# A nanobody interface on a DUF1343 domain-containing protein

The binder covered a surface of helices and loops, mixing aromatic and charged side chains, on a DUF1343 domain-containing protein from Bacteroidota. All structures and binding outcomes described here were predicted by computer, and none was measured.

Target sequence: MDAVVFDIQDVGARFYTYISTMHYVMEACAANGKEFIVLDRPNPNDYVDGPVRRKGFESFVGMHPIPVLHGLTVGELARMINGEKWLNTADTCHLQVVTMEHWRHGDACHLPVKPSPNLPNPQAVRLYPSLCLFEGTIVSVGRGTDFPFQVLGCPDAKYGTFQFTPVSLPGFDANPLQKDKRCYGIDLREMPFEGGFSLRFLLDFYRKAGKDRRAFFSRPEWFDLLAGSGELRRQITGGMTEKEIRASWQPELKAYRQMRKKYLLYEER

Starting nanobody (VHH): QVQLVESGGGLVQAEGSLRLSCLVSGDIFIRANLGWYRQAPGKQREFVARILVTGSTTYADSVRGRFTISKDNSKKTLYLQMGSLQPEDTAVYYCRLFGPDDYWGQGTQVTVSS

Backbone model:
């Protein structure tokens, strides 16, 4: 039997596109009668949190109706994709997951290989779920620097005292947001951050925008695809607190946690 | 490097039909959300239809039931089948590829005469 092996370190966020690539490989395997084998790896963002992607907001950065942090390994997610029948095919993918030994949900994760050039270290990986939504805004996340996903800034001193200037990095990011502009903001490289999905950075920068809030969401449709609906952007512009916003996620997160249980391969710590 | 080339516009009588095509160059077609927008003289550009990466479709209320969006991944082509055309459908129609970057075609004129 011909088989395709998937052996990629994911970062555990809905909008990190490796799981979308996995989806298409699974569809191809199902369509061609191939076995799909996942060599499972830890999820470095092993939480269940954030808004669930709603119908109408499907994209390559959100192909599945899961929260921003789905709390699954790629092997477990492949089982969910199959079992919930999310493949765009009548056939089920013939799936085999090669499980990890001696690992539980909640265990520490040490990545031996960078997931990508723009996620170069554990701090960037931990921050990524909370910073990626900025890619629909005026705020740079440090693409075009030596510290992507570890800084935030805009070309206005009101955003903070830390300065950086994104530049073209051919092969990595040829045209980064705020290219060649001195940005002011915050340096997150050494800030203690336990992980999870936090809105505090996004809400802080939106507040700092002040009179410029109307222009803050420079790519609102892209922001909404990353967030999985238009609701988060409306909640932010409507002045809701993080506590209120997080409360609004709980019904869908509760339903997701029940569905997730069916596909777990590892004990929870 | 991504280019969008629309075709199929023209003059048509009311209740007639047209099919617009949008050929997309580049490797990103399969992974993108694709859509049609239109701009009538003196009006803002408005959404017409969208087909998502999953094949799911969404339509503006004004065209629902009359227009059909579709795509052919092997030809890297987006389509808009327009039926029951009315004079208020007269506009320049734009193809859009929506992803990390945002790409627009040059537009194609559709004119519906009474």
């Amino acid at each position: 039997m011909d088989a395709v092996v998937f052996d990629i370190q994911d970062v555990g966020a809905r909008f990190y596109t490796y799981i979308s690539t996995m989806h298409y490989v699974m569809e191809a395997c199902a369509a061609n009668g191939k076995e799909f084998i996942v060599l499972d790896r830890p999820n470095p963002n092993d939480y269940v949190d954030g808004p669930v992607r709603r119908k109408g907001f499907e994209s390559f950065v959100g192909m599945h109706p899961i929260p921003v942090l789905h709390g699954l390994t790629v092997g477990e997610l492949a089982r969910m994709i199959n079992g919930e029948k999310w493949l765009n095919t009548a056939d089920t993918c013939h799936l085999q997951v090669v499980t990890m030994e001696h690992w539980r949900h909640g265990d520490a994760c040490h990545l031996p290989v960078k997931p990508s050039p723009n996620l170069p270290n554990p701090q960037a990986v931990r921050l990524y779920p909370s910073l990626c939504l900025f890619e629909g805004t005026i705020v740079s996340v440090g693409r075009g620097t030596d510290f992507p996903f570890q800084v935030l800034g805009c070309p206005d001193a009101k955003y903070g005292t830390f300065q950086f200037t994104p530049v073209s990095l051919p092969g990595f990011d040829a045209n980064p947001l705020q290219k060649d502009k001195r940005c002011y903001g915050i340096d997150l490289r050494e800030m203690p951050f336990e992980g999870g999905f936090s809105l505090r950075f996004l809400l802080d920068f939106y507040r700092k925008a002040g009179k410029d809030r109307r222009a803050f969401f420079s790519r609102p449709e892209w922001f909404d695809l990353l967030a999985g609906s238009g609701e988060l952007r409306r909640q932010i512009t409507g002045g809701m607190t993080e506590k209120e916003i997080r409360a609004s996620w709980q019904p869908e997160l509760k339903a997701y946690r029940q569905m997730r249980k069916k596909y777990l391969l590892y004990e929870e710590r | 490097q991504v280019q969008l080339v629309e075709s199929g516009g023209g003059l048509v009588q009311a209740e007639g039909s047209l099919r617009l095509s949008c050929l997309v160059s580049g490797d990103i077609f399969i992974r993108a959300n694709l859509g049609w927008y239109r701009q009538a003289p003196g009006k803002q550009r408005e959404f017409v239809a969208r087909i998502l990466v999953t094949g799911s479709t969404t339509y503006a209320d004004s065209v629902r039931g009359r227009f059909t969006i579709s795509k052919d991944n092997s030809k890297k082509t987006l389509y808009l089948q327009m039926g029951s055309l009315q004079p208020e459908d007269t506009a320049v129609y734009y193809c859009r590829l929506f992803g990390p970057d945002d790409y627009w075609g040059q537009g194609t004129q559709v004119t519906v005469s009474s």

Numbering is sequential along each chain, rather than by an antibody scheme. Each variant was compared with the reference, the best design up to that point.

## CDR3 and CDR1 contacts

The first variant combined R96G, F98G and P100Y in CDR3. R96 had formed a salt bridge with target E221, F98 had rested against target E221, W222 and L225, and P100 had touched target W222 and made a backbone hydrogen bond to target R219. Predicted affinity fell sharply, and no reliable binding mode emerged. The glycines probably stripped away charge pairing and nonpolar surface together.

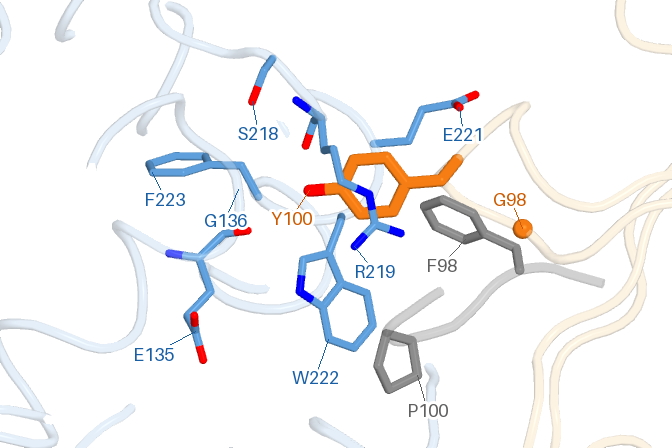
P100Y and F98G are overlaid on the reference pose near target R219, E221 and W222, with old side chains gray, new ones orange and target residues blue. The close-ups each come from a single predicted structure, whose polar contacts are dashed; the text counts only contacts that most of the models share.

N33H, G99L and P100W came next. N33 had hydrogen-bonded to the target E58 backbone and touched target S59, while the G99 and P100 backbones had bonded to target R219. The variant scored far below the reference and could not be placed with confidence. The larger side chains may have crowded the interface.

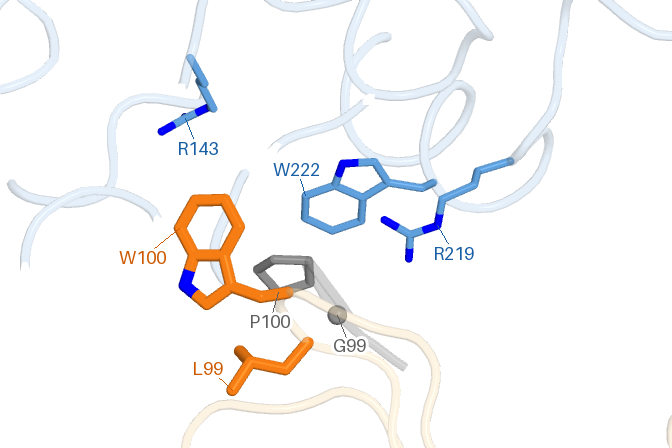
P100W and G99L are overlaid on the reference pose beside target R143, R219 and W222.

R31P, R96T and D102F replaced residues that had met target F60, paired with target E221 and grazed target R219, respectively. The set was predicted to destabilize the complex severely, leaving its geometry uncertain. Threonine cannot form the salt bridge, and proline may have distorted CDR1.

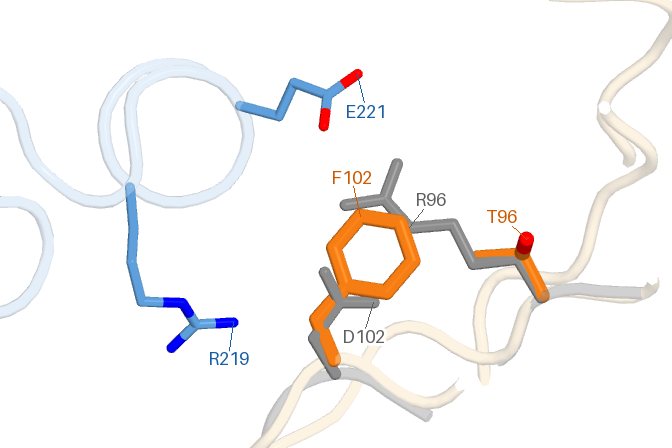
D102F and R96T are overlaid on the reference pose near target R219 and E221.

R31L and N33K altered the CDR1 residues facing target F60 and the adjacent E58 and S59. Predicted affinity decreased greatly, again without a dependable pose. Lysine may have been too long to replace the asparagine's hydrogen bond, although the edits were not separated.

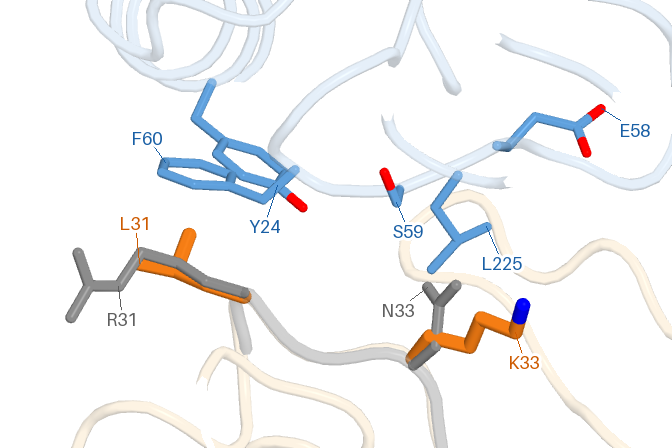
R31L and N33K are overlaid on the reference pose by target E58, S59 and F60.

## CDR2 and its neighboring loops

S56R and D101Y changed peripheral residues that had only brushed target E58 and R219, respectively. Predicted affinity rose, and this variant became the reference. R56 formed a salt bridge with target E58 and lay against target K55 despite their like charges, while the T54 backbone gained a hydrogen bond to target N88. Y101 remained marginal, so the new charge pair was a plausible but unproven cause.

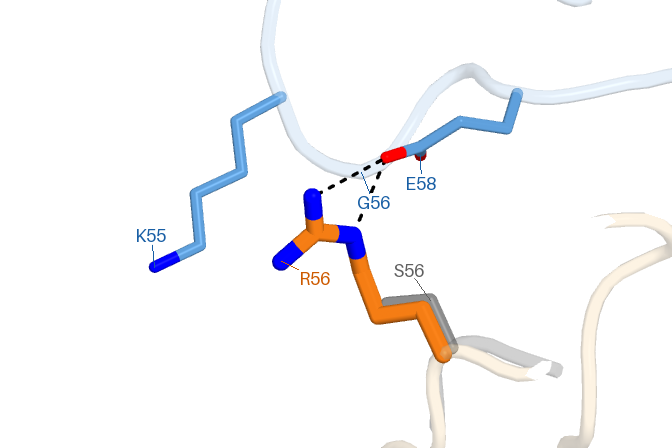
S56R is shown with target K55, G56 and E58.

R31V and V53L replaced the residue against target F60 and the valine against target S59 and M63. The variant scored far below the reference, with no trustworthy placement. Both new residues were nonpolar, so shape may have mattered more than hydrophobicity.

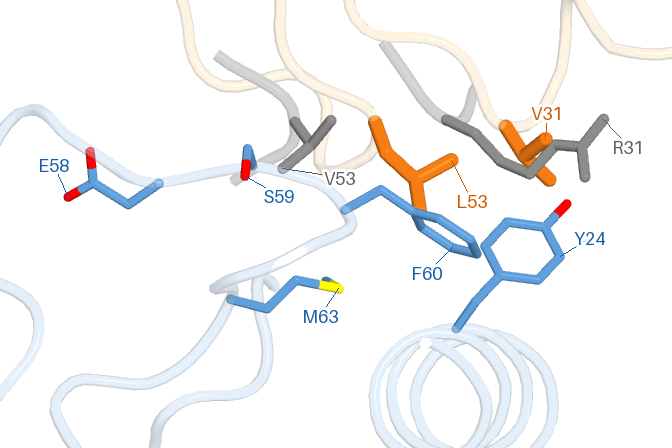
V53L and R31V are shown near target S59, F60 and M63.

V53L was also paired with P100A and Y101F, at CDR3 positions that had contacted target R219 and, for P100, W222. Predicted affinity fell steeply, and the pose was again unresolved. The shared V53L suggested little spare room beside target S59 and M63, though it was never tested alone.

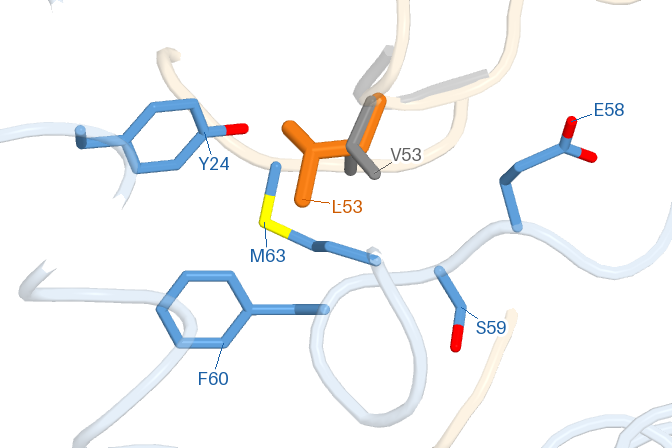
V53L is overlaid on the reference pose beside target S59 and M63.

## CDR3 around target R219 and W222

N33L, F98H and P100Q changed the hydrogen-bond partner of target E58, the ring against target E221, W222 and L225, and the proline by target R219 and W222. Predicted affinity decreased sharply. Q100 hydrogen-bonded to target E135 and R143, but H98 lost target L225, which L33 now touched instead of E58. Bonds to target Y24 and N88 also vanished, suggesting that the binder had shifted unfavorably.

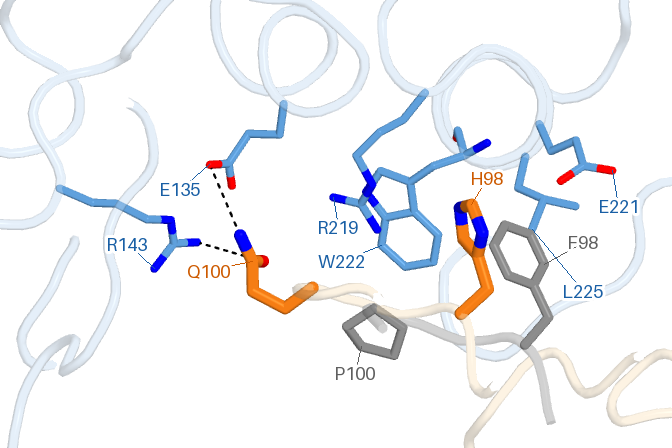
P100Q and F98H are shown with target E135, R143, W222 and L225.

R50N and G99L edited residues that, in this reference, had lightly touched target E221 (R50) and target R219 and W222 (G99). The variant scored below the reference. N50 made no steady contact, while L99 settled against target F60 and W222. These contacts did not clearly explain the decline.

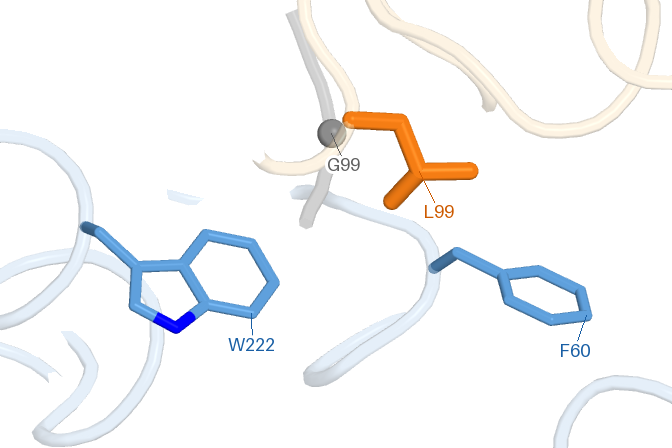
G99L is shown with target F60 and W222.

I30F, A32G and P100R followed. The I30 backbone had bonded to target Y24, A32 had lacked a stable partner, and P100 had met target R219 and W222. Predicted affinity increased, and all these edits were carried forward. F30 added side-chain contact with target Y24, and G32 stayed unengaged. R100 kept the proline's contacts and formed a salt bridge with target D173, which may have outweighed its closeness to the positive target R143.

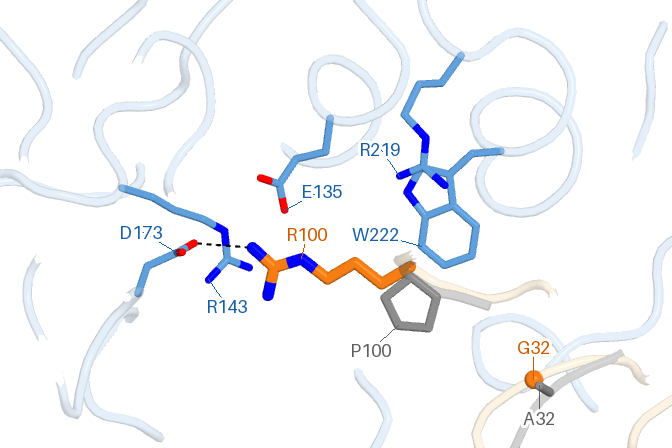
P100R and A32G are shown with target R143, D173, R219 and W222.

F30I, R31T and Y101D replaced residues lying against target Y24, against target F60, and loosely near target D173 and R219, respectively. Predicted affinity fell. T31 kept its contact and D101 paired with target R219, but I30 held Y24 only by its backbone, and F98 lost target E221, W222 and L225. The new salt bridge apparently did not offset the lost packing.

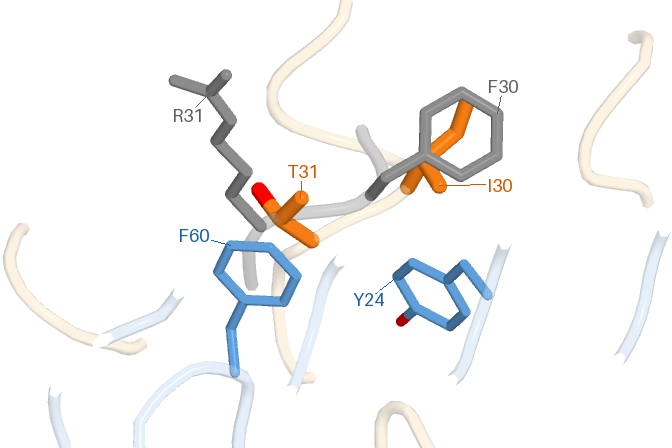
F30I and R31T are shown with target Y24 and F60.

F98Y, G99P and Y101P changed the ring on target E221, W222 and L225, the glycine bonded to target R219, and the loosely held tyrosine. They were predicted to destabilize the complex strongly. P99 took over target W222 and L225, Y98 and P101 had no steady partners, and R96 lost its salt bridge. The prolines probably reshaped the loop, and proline at 99 cannot donate a backbone hydrogen bond.

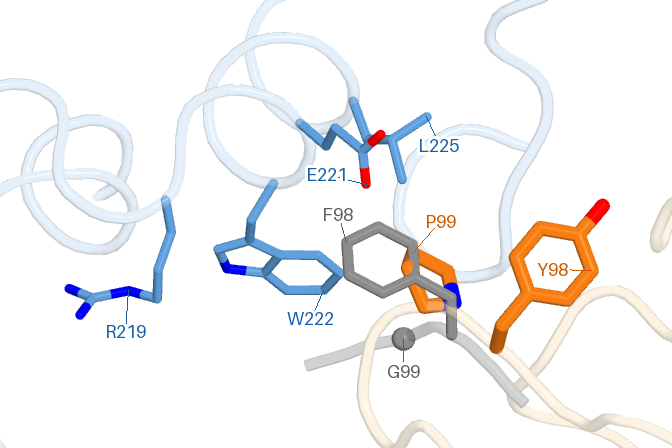
F98Y and G99P are shown near target R219, E221, W222 and L225.

## The CDR2 edge and the CDR3 tip

T54Y, G55Q and R56Y rebuilt part of CDR2. T54 had touched target E58 and M63, G55 had skimmed target N88, and R56 had paired with target E58. The variant scored below the reference. Y54 hydrogen-bonded to target H23 and E27 and reached Y24, but F30 lost that target tyrosine, and both the position 56 salt bridge and the N33 hydrogen bond disappeared. Y54 may have displaced CDR1.

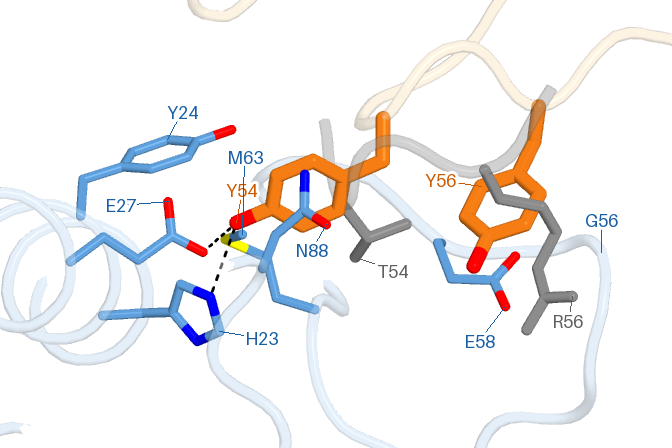
T54Y and R56Y are shown with target H23, Y24, E27 and E58.

R56S, G99D and Y101D edited the salt-bridge partner of target E58, the glycine bonded to target R219, and the tyrosine near target D173 and R219. Predicted affinity was essentially unchanged, and the reference was retained. S56 disengaged and D99 only grazed target W222, while D101 paired with target R219. One salt bridge may have compensated for another, so R56 did not appear indispensable.

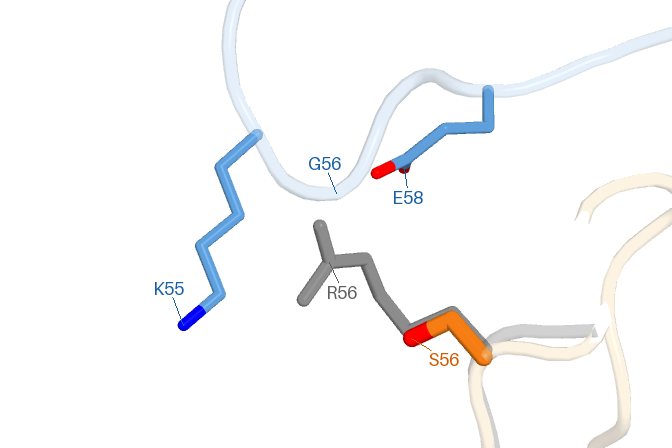
R56S is shown beside target K55, G56 and E58.

## CDR1 and the base of CDR3

F30I, R31T and F98L changed the residues against target Y24, target F60, and target E221, W222 and L225, respectively. Predicted affinity rose, making this the new reference. I30 and T31 preserved their contacts, L98 touched only target L225, and Y101 gained a hydrogen bond to target D173. The same CDR1 edits had scored below the same reference when combined with Y101D, which pointed to leucine at 98, the retained Y101, or both. The smaller leucine may have let CDR3 settle differently.

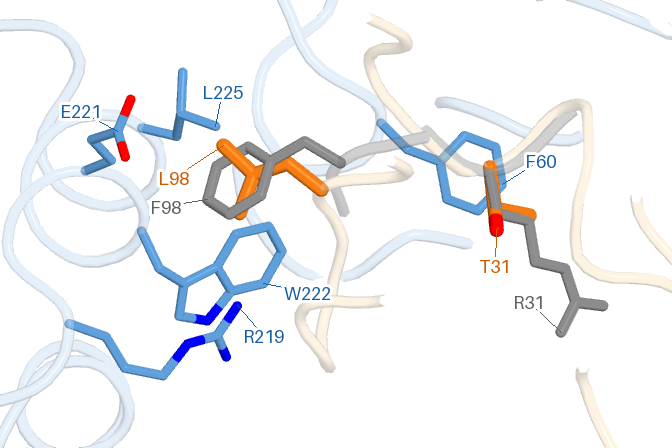
F98L and R31T are shown with target F60, W222 and L225.

R96H and G99Q replaced the arginine paired with target E221 and the glycine bonded to target R219. Predicted affinity decreased. Q99 kept the backbone bond, but H96 made no steady contact. Binder R50 took over the salt bridge and L98 gained target E221 and W222, apparently without making up for the arginine.

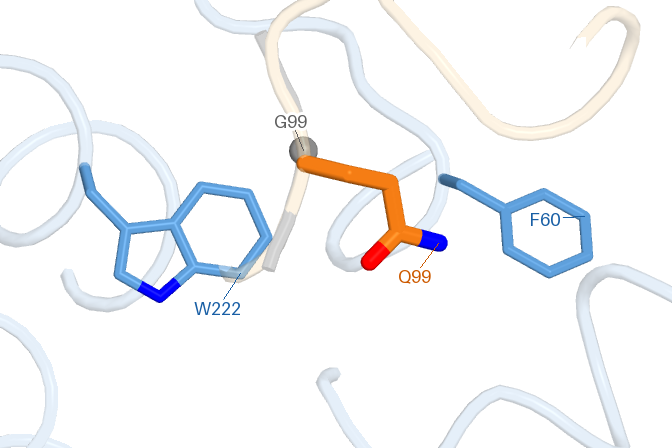
G99Q is shown near target F60 and W222.

## What the predictions favor

The best design came from the F30I, R31T and F98L variant. It differed from the start by R31T, A32G, S56R, F98L, P100R and D101Y, with much higher predicted affinity and a confidently modelled interface.

Final sequence: QVQLVESGGGLVQAEGSLRLSCLVSGDIFITGNLGWYRQAPGKQREFVARILVTGRTTYADSVRGRFTISKDNSKKTLYLQMGSLQPEDTAVYYCRLLGRYDYWGQGTQVTVSS

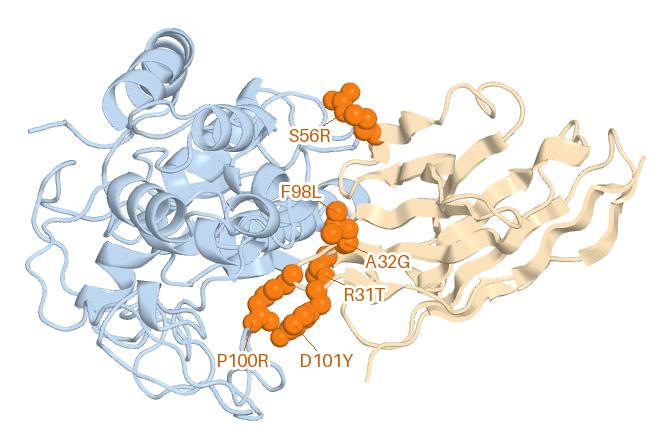
The final complex is shown with the target pale blue, the binder pale orange and side chains that differ from the start as orange spheres.

The predictions favored arginines facing the target's acidic residues: R96 at E221, R100 at D173 and, less strictly, R56 at E58. In CDR3, they also favored leucine at 98 against target L225, G99 and R100 backbone bonds to target R219, and Y101 hydrogen-bonded to target D173 and the N175 backbone. Elsewhere, compact side chains suited the surface: I30 at target Y24, T31 at F60, N33 at the E58 backbone, V53 at S59 and M63, and T54 at E58 and N88.

Every variant that replaced N33, V53 or R96 scored below its reference, as did those with new prolines, a large aromatic at 100, or glycine, histidine or tyrosine at 98. Because edits always came in groups, these are cautions rather than isolated effects. New contacts that came at the expense of established ones were generally not favored.